The target was a CopG family transcriptional regulator from an unclassified Symploca.

Target sequence: MDTAPIPQENMPTINTSIDLGDHDRDWFVVMSKLGNRSIRSNLSSVVGFYVRRRKQEYLEILAYTARKYGLTEDECFHRLLKGEDLGEPVANFTEPKPKIPDEG

Starting binder sequence: SLKEFIKELKKHGIDMEGLAEKYKLTEKWLKKYVDDIDFVLNLVNPLRLGKPSFTEEAIKEAKEDFKLIEEQVKEEAERERRQ

In silico complex, binder last:
């Protein structure tokens, strides 16, 4: 691991606009206020909760994806993070894709 | 207040100050994770008139999230040491 420093004193952000639709936007604003939280704080907690609860399942998919394309997990992660192409799958790759547990 | 809430969490086995001391979390990161625990408590046991209640089910879910937070914080600390 030769890069990816995350400064402890900074909290990285994603700076984007999302289309929620009127229903979800209105209710998220109201729910934030009823919970006595800013919209920003509430959204941060929603995302953190999702990531923490689903991370292990996605780590399995990441490991599979890395093997499929002949990459290390770190290389695969960083290419996906940056939106870069993974290249071509290795020849004769036959492993089945892991399932996320709630995909019944 | 934040300090009072952190103290209450500790009574229920969720030691946010200990986590922050062990991994040297900034105040901003501490506040973020405290807000995350509050989010989980409200998700399982939504606020009612007056103070939120710490039901066994809400505490159980908050402890699970705290465990995952601790694992995440530990992983980040280990990554920094390998640099």

All structures here were computed, and every effect on binding is a prediction, not a measurement.

## Round 1: D36H

In binder helix 3, Asp36 hydrogen-bonded to target Ser45 and formed a salt bridge with target Arg52. D36H was predicted to bind far more weakly. Histidine hydrogen-bonded to target Ser44 and Arg52, but the salt bridge and Ser45 bond disappeared, as did binder Lys32's bonds to target Ser44. The new bonds probably could not replace a charge pair.

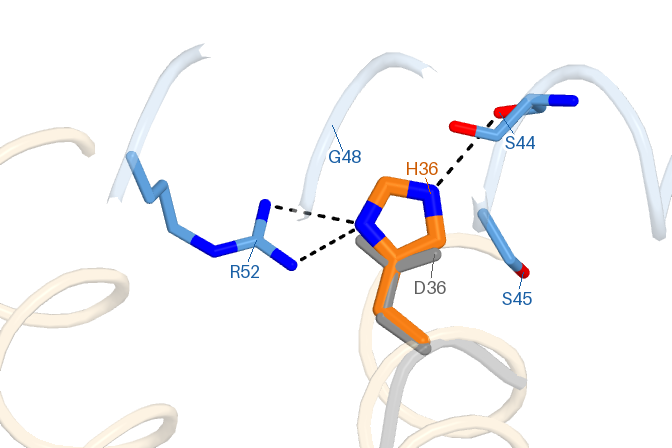
D36H beside target Ser44, Ser45 and Arg52, with the old side chain gray, the new one orange and target residues blue. The close-ups each come from a single predicted structure, whose polar contacts are dashed; the text goes by what most predictions agree on, which may be fewer bonds.

## Round 2: F39M, L68E, Q72E

Binder Phe39 lay against target Arg37, Ser45, Val46 and Phe49. In binder helix 4, Leu68 met target Arg52 and Arg53, and Gln72 grazed that Arg52. Predicted affinity fell sharply. Met39 kept the same neighbors and Glu72 paired with target Arg52, but position 68 and binder Asp65 lost their hold on target Arg53. That loss, or the missing aromatic ring, may have outweighed the new pair.

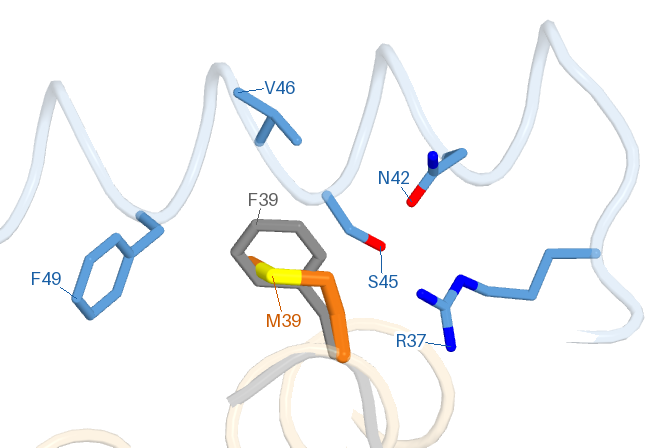
F39M near target Arg37, Ser45, Val46 and Phe49.

## Round 3: F39L, L43F, R79S

Binder Phe39 and Leu43 shared target Phe49, while Arg79 had no steady partner. The substitutions were predicted to diminish binding. Phe43 still reached target Phe49, but Leu39 retained only target Ser45 and Val46, suggesting that leucine covered this patch less well.

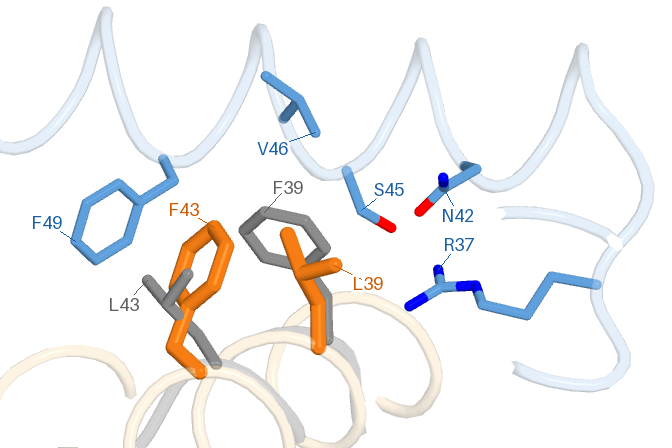
F39L and L43F near target Ser45, Val46 and Phe49.

## Round 4: W29Q, I69M, R79E

Binder Trp29 touched target Met11 and hydrogen-bonded to the target's Gln8 backbone. Ile69 rested on target Arg52, and Arg79 was free. The result was a predicted loss. Met69 kept its partner, but Gln29 had none, and Glu79 approached target Asp74. Lost packing and repulsion between acids were both plausible causes.

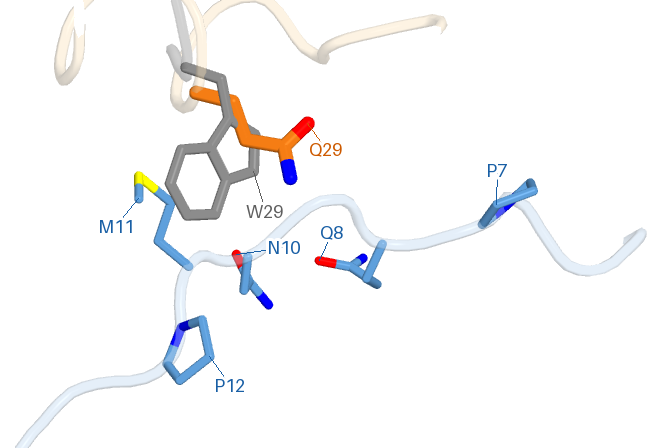
W29Q near target Gln8, Met11 and Pro12.

## Round 5: D36G, V40W, R79Y

Binder Asp36 engaged target Ser45 and Arg52, Val40 adjoined target Phe49, and Arg79 made no lasting contact. This variant was predicted to bind much more weakly, and it could not be placed reliably on the target. Glycine removed the carboxylate and may have loosened the helix, while tryptophan may have crowded the interface.

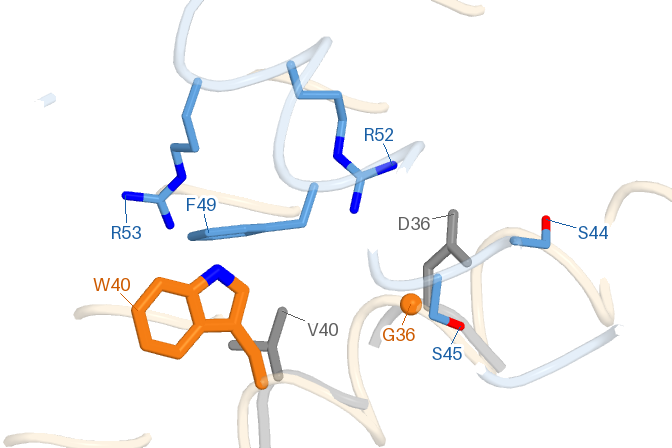
D36G and V40W with target Ser45, Phe49 and Arg52.

## Round 6: L25N, Q72E, E80L

Leu25, in a binder loop, had no steady target contact, while Gln72 and Glu80 only brushed target Arg52 and Gln8, respectively. Predicted affinity fell. Glu72 again formed a salt bridge with target Arg52, Asn25 and Leu80 found no partners, and binder Lys28 left target Met11. These contacts offered no clear explanation.

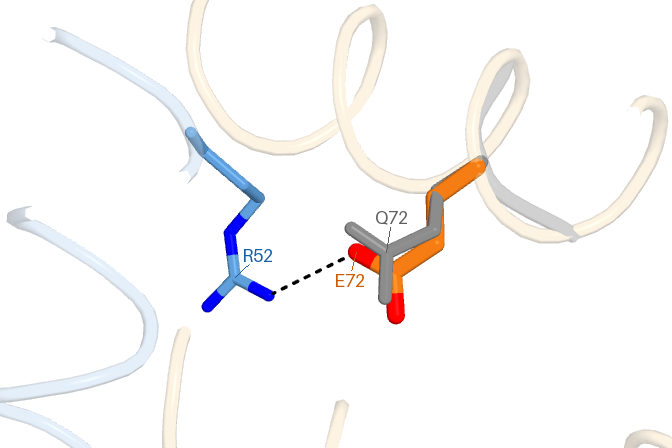
Q72E beside target Arg52.

## Round 7: L43M, L47M, E64V

Binder Leu43 touched target Phe49, loop residue Leu47 met target Gly35, and Glu64 skimmed target Arg53. Together the substitutions were predicted to boost binding, and the variant replaced the starting design as the current lead.

Met43 stayed against target Phe49, Met47 lost steady contact, and Val64 still only skimmed target Arg53. Flexible methionine may have fitted the aromatic ring better, but the contacts did not explain the predicted gain, and no substitution was tested alone.

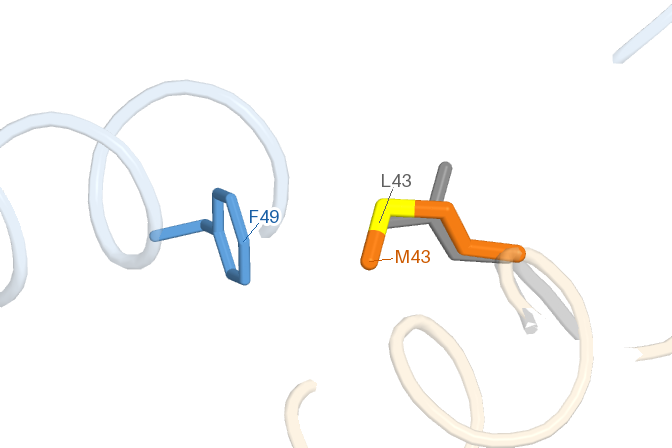
L43M beside target Phe49.

## Round 8: I69L

In the current lead, Ile69 rested on target Arg52. Its isomer leucine was predicted to bind more weakly. The contact survived, although binder Asp38 lost its salt bridge with target Arg37 elsewhere. The different branching may have shifted how the helices sat.

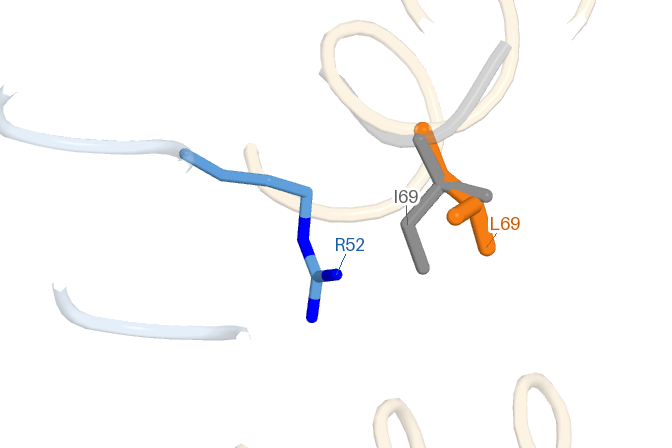
I69L beside target Arg52.

## Round 9: D38E, V40L, L68Y

Binder Asp38 paired with target Arg37, while Val40 and Leu68 touched target Phe49 and Arg52, respectively. A large predicted loss followed. Leu40 kept its partner and Tyr68 also reached target Arg53, but Glu38 disengaged and binder Asp65 lost its bridge to that Arg53. The larger side chains appeared to add packing at the expense of charge pairs.

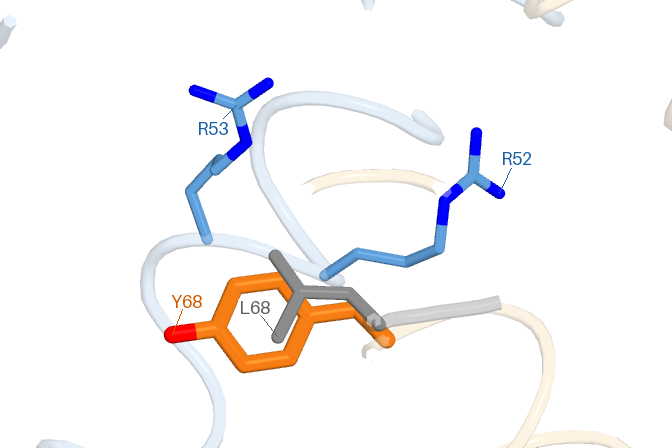
L68Y near target Arg52 and Arg53.

## Round 10: F39R, D65P, E75H

Binder Phe39 covered target Ser45, Val46 and Phe49. Asp65 formed salt bridges with target Arg52 and Arg53, and Glu75 with target Lys55. Predicted affinity fell steeply, and no dependable arrangement of the complex emerged. Likely causes included a charge on a largely nonpolar patch, a proline within helix 4, and the removal of acids facing basic residues.

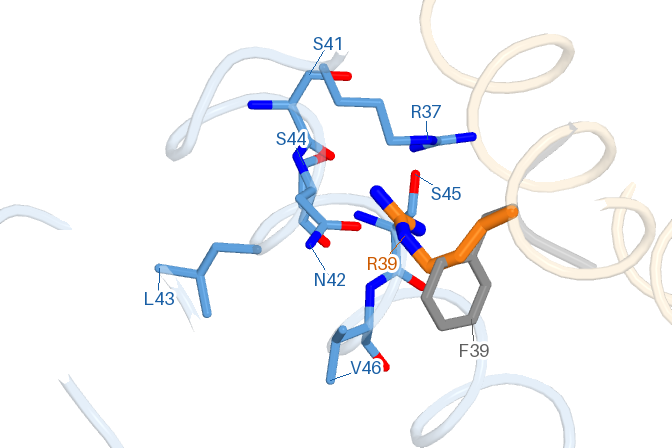
F39R, laid onto the earlier design's pose, near target Arg37, Ser45 and Val46.

## Round 11: K28L, D35R, F39I

Binder Lys28 touched target Met11, Asp35 hydrogen-bonded to target Ser41 and, through its backbone, to target Arg37, and Phe39 occupied its usual patch. The combination was predicted to diminish binding greatly. Leu28 met target Asn10 and Met11, but Arg35 lost the hydrogen bonds and Ile39 reached neither target Val46 nor Phe49. Either loss could have been responsible.

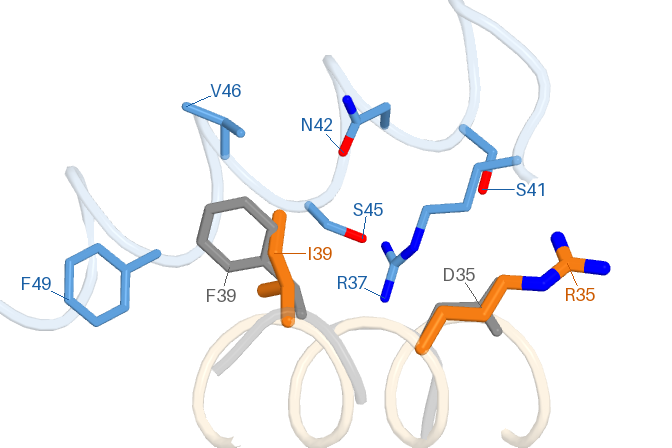
F39I and D35R near target Arg37, Ser41, Ser45 and Phe49.

## Round 12: K28L, F39T, I69W

Binder Lys28 lay by target Met11, Phe39 by target Ser45, Val46 and Phe49, and Ile69 by target Arg52. The variant was predicted to bind more weakly. Leu28 and Trp69 kept those partners, whereas Thr39 hydrogen-bonded to target Arg37 and gave up target Val46 and Phe49. Reduced nonpolar coverage was again a likely cost.

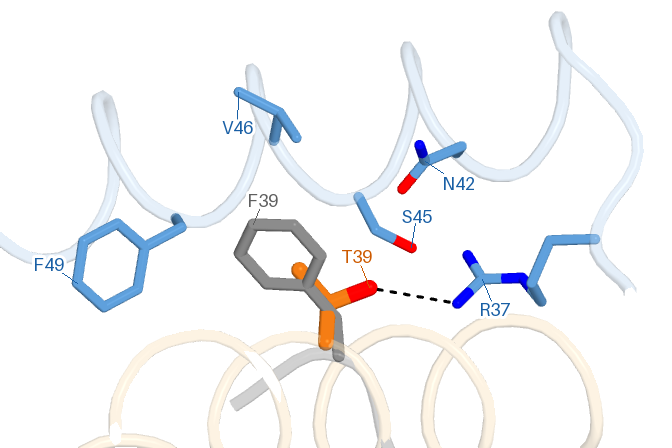
F39T near target Arg37, Ser45, Val46 and Phe49.

## Round 13: K28L

Binder Lys28, against target Met11, was now replaced alone. Predicted affinity rose, and K28L joined the current lead. Leucine kept the same contact, probably offering methionine a better nonpolar partner than charged lysine had. The predicted losses in rounds 11 and 12 therefore seemed to come from the accompanying substitutions, which had masked a favorable one.

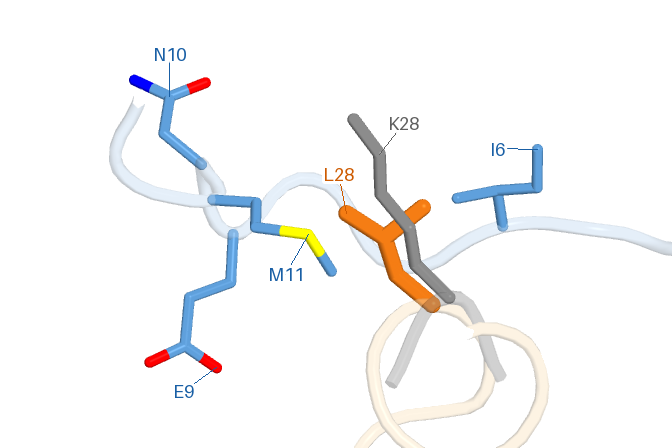
K28L near target Asn10 and Met11.

## Round 14: L2I, K31Y, D36Q

Binder Leu2, in helix 1, and Lys31, in helix 3, had no steady target contacts, while Asp36 still held target Ser45 and Arg52. The outcome was a large predicted loss. Ile2 and Tyr31 remained unengaged. Gln36 traded the salt bridge for a hydrogen bond to target Arg52 and lost the bond to target Ser45. As in round 1, a neutral side chain seemed a poor replacement.

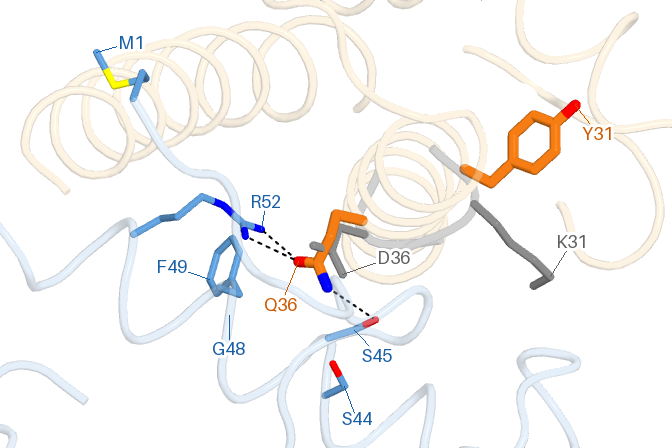
D36Q and K31Y with target Met1, Ser45 and Arg52.

## Round 15: S1E, D36E, V40A

The binder's terminal Ser1 was free, Asp36 bonded to target Ser45 and Arg52, and Val40 touched target Phe49. This variant was predicted to bind far more weakly. Glu1 found no partner, Glu36 kept the salt bridge but lost target Ser45, and Ala40 scarcely reached target Phe49. Length may thus have mattered alongside charge at position 36, although V40A could have shared the blame.

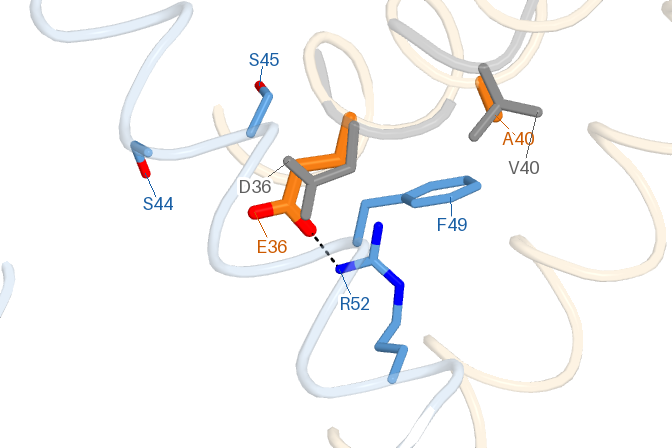
D36E and V40A near target Ser45, Phe49 and Arg52.

## Round 16: W29R, K32S, D65E

Binder Trp29 lay against target Met11 and Pro12, Lys32 touched target Met11 and hydrogen-bonded to target Ser44, and Asp65 paired with target Arg52. Predicted affinity fell. The binder shifted, and Glu65 bridged target Arg52 and Arg53, but Arg29 and Ser32 made only glancing contact, and binder Asp38 lost its bridge to target Arg37. Losses along helix 3 probably outweighed the additions on helix 4.

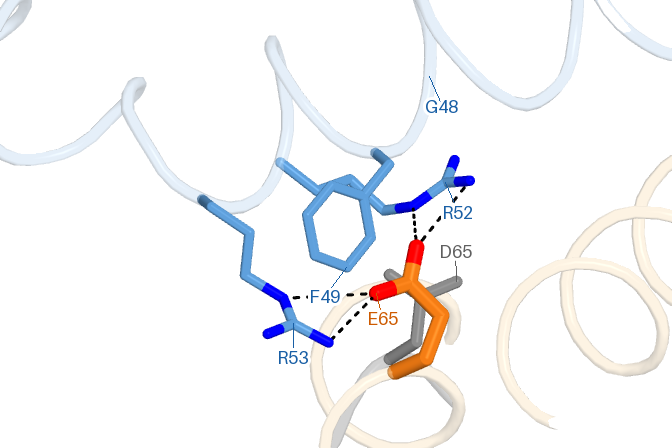
D65E near target Arg52 and Arg53.

## What the predictions favored

The best design came from round 13 and carried K28L, L43M, L47M and E64V. It was predicted to bind far more tightly than the starting design, with a confidently modeled interface.

Final binder sequence: SLKEFIKELKKHGIDMEGLAEKYKLTELWLKKYVDDIDFVLNMVNPMRLGKPSFTEEAIKEAKVDFKLIEEQVKEEAERERRQ

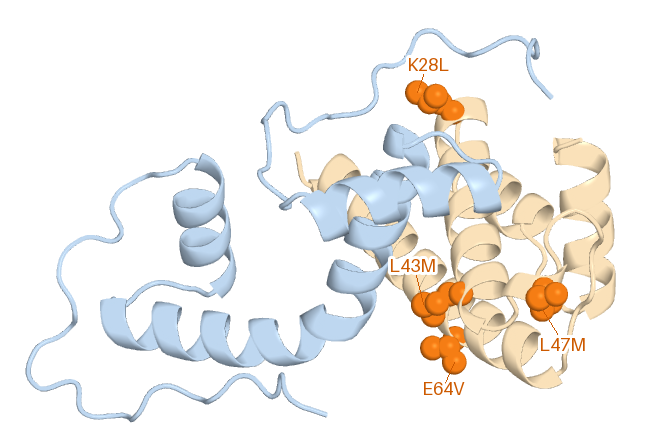
The final complex, with the target pale blue, the binder pale orange and side chains that differ from the start as orange spheres.

Binder helix 3 carried much of the modeled interface. The predictions favored Asp36, whose short acidic side chain engaged both target Ser45 and Arg52, and aromatic Phe39 across target Val46 and Phe49, supported by nonpolar Val40 and Met43. Around target Met11 they favored Leu28 and Trp29, with binder Lys32, Asp35 and Asp38 supplying polar contacts to target Ser44, Ser41 and Arg37.

On binder helix 4, the favored design set acidic Glu61, Asp65 and Glu75 opposite target Arg53, Arg52 and Lys55, with aliphatic Val64, Leu68 and Ile69 against the arginines. Although most substitutions were judged only in groups, the predictions argued against replacing binder Asp36, Phe39 or Ile69, resizing Val40, making position 29 polar, or giving up established contacts for a new salt bridge.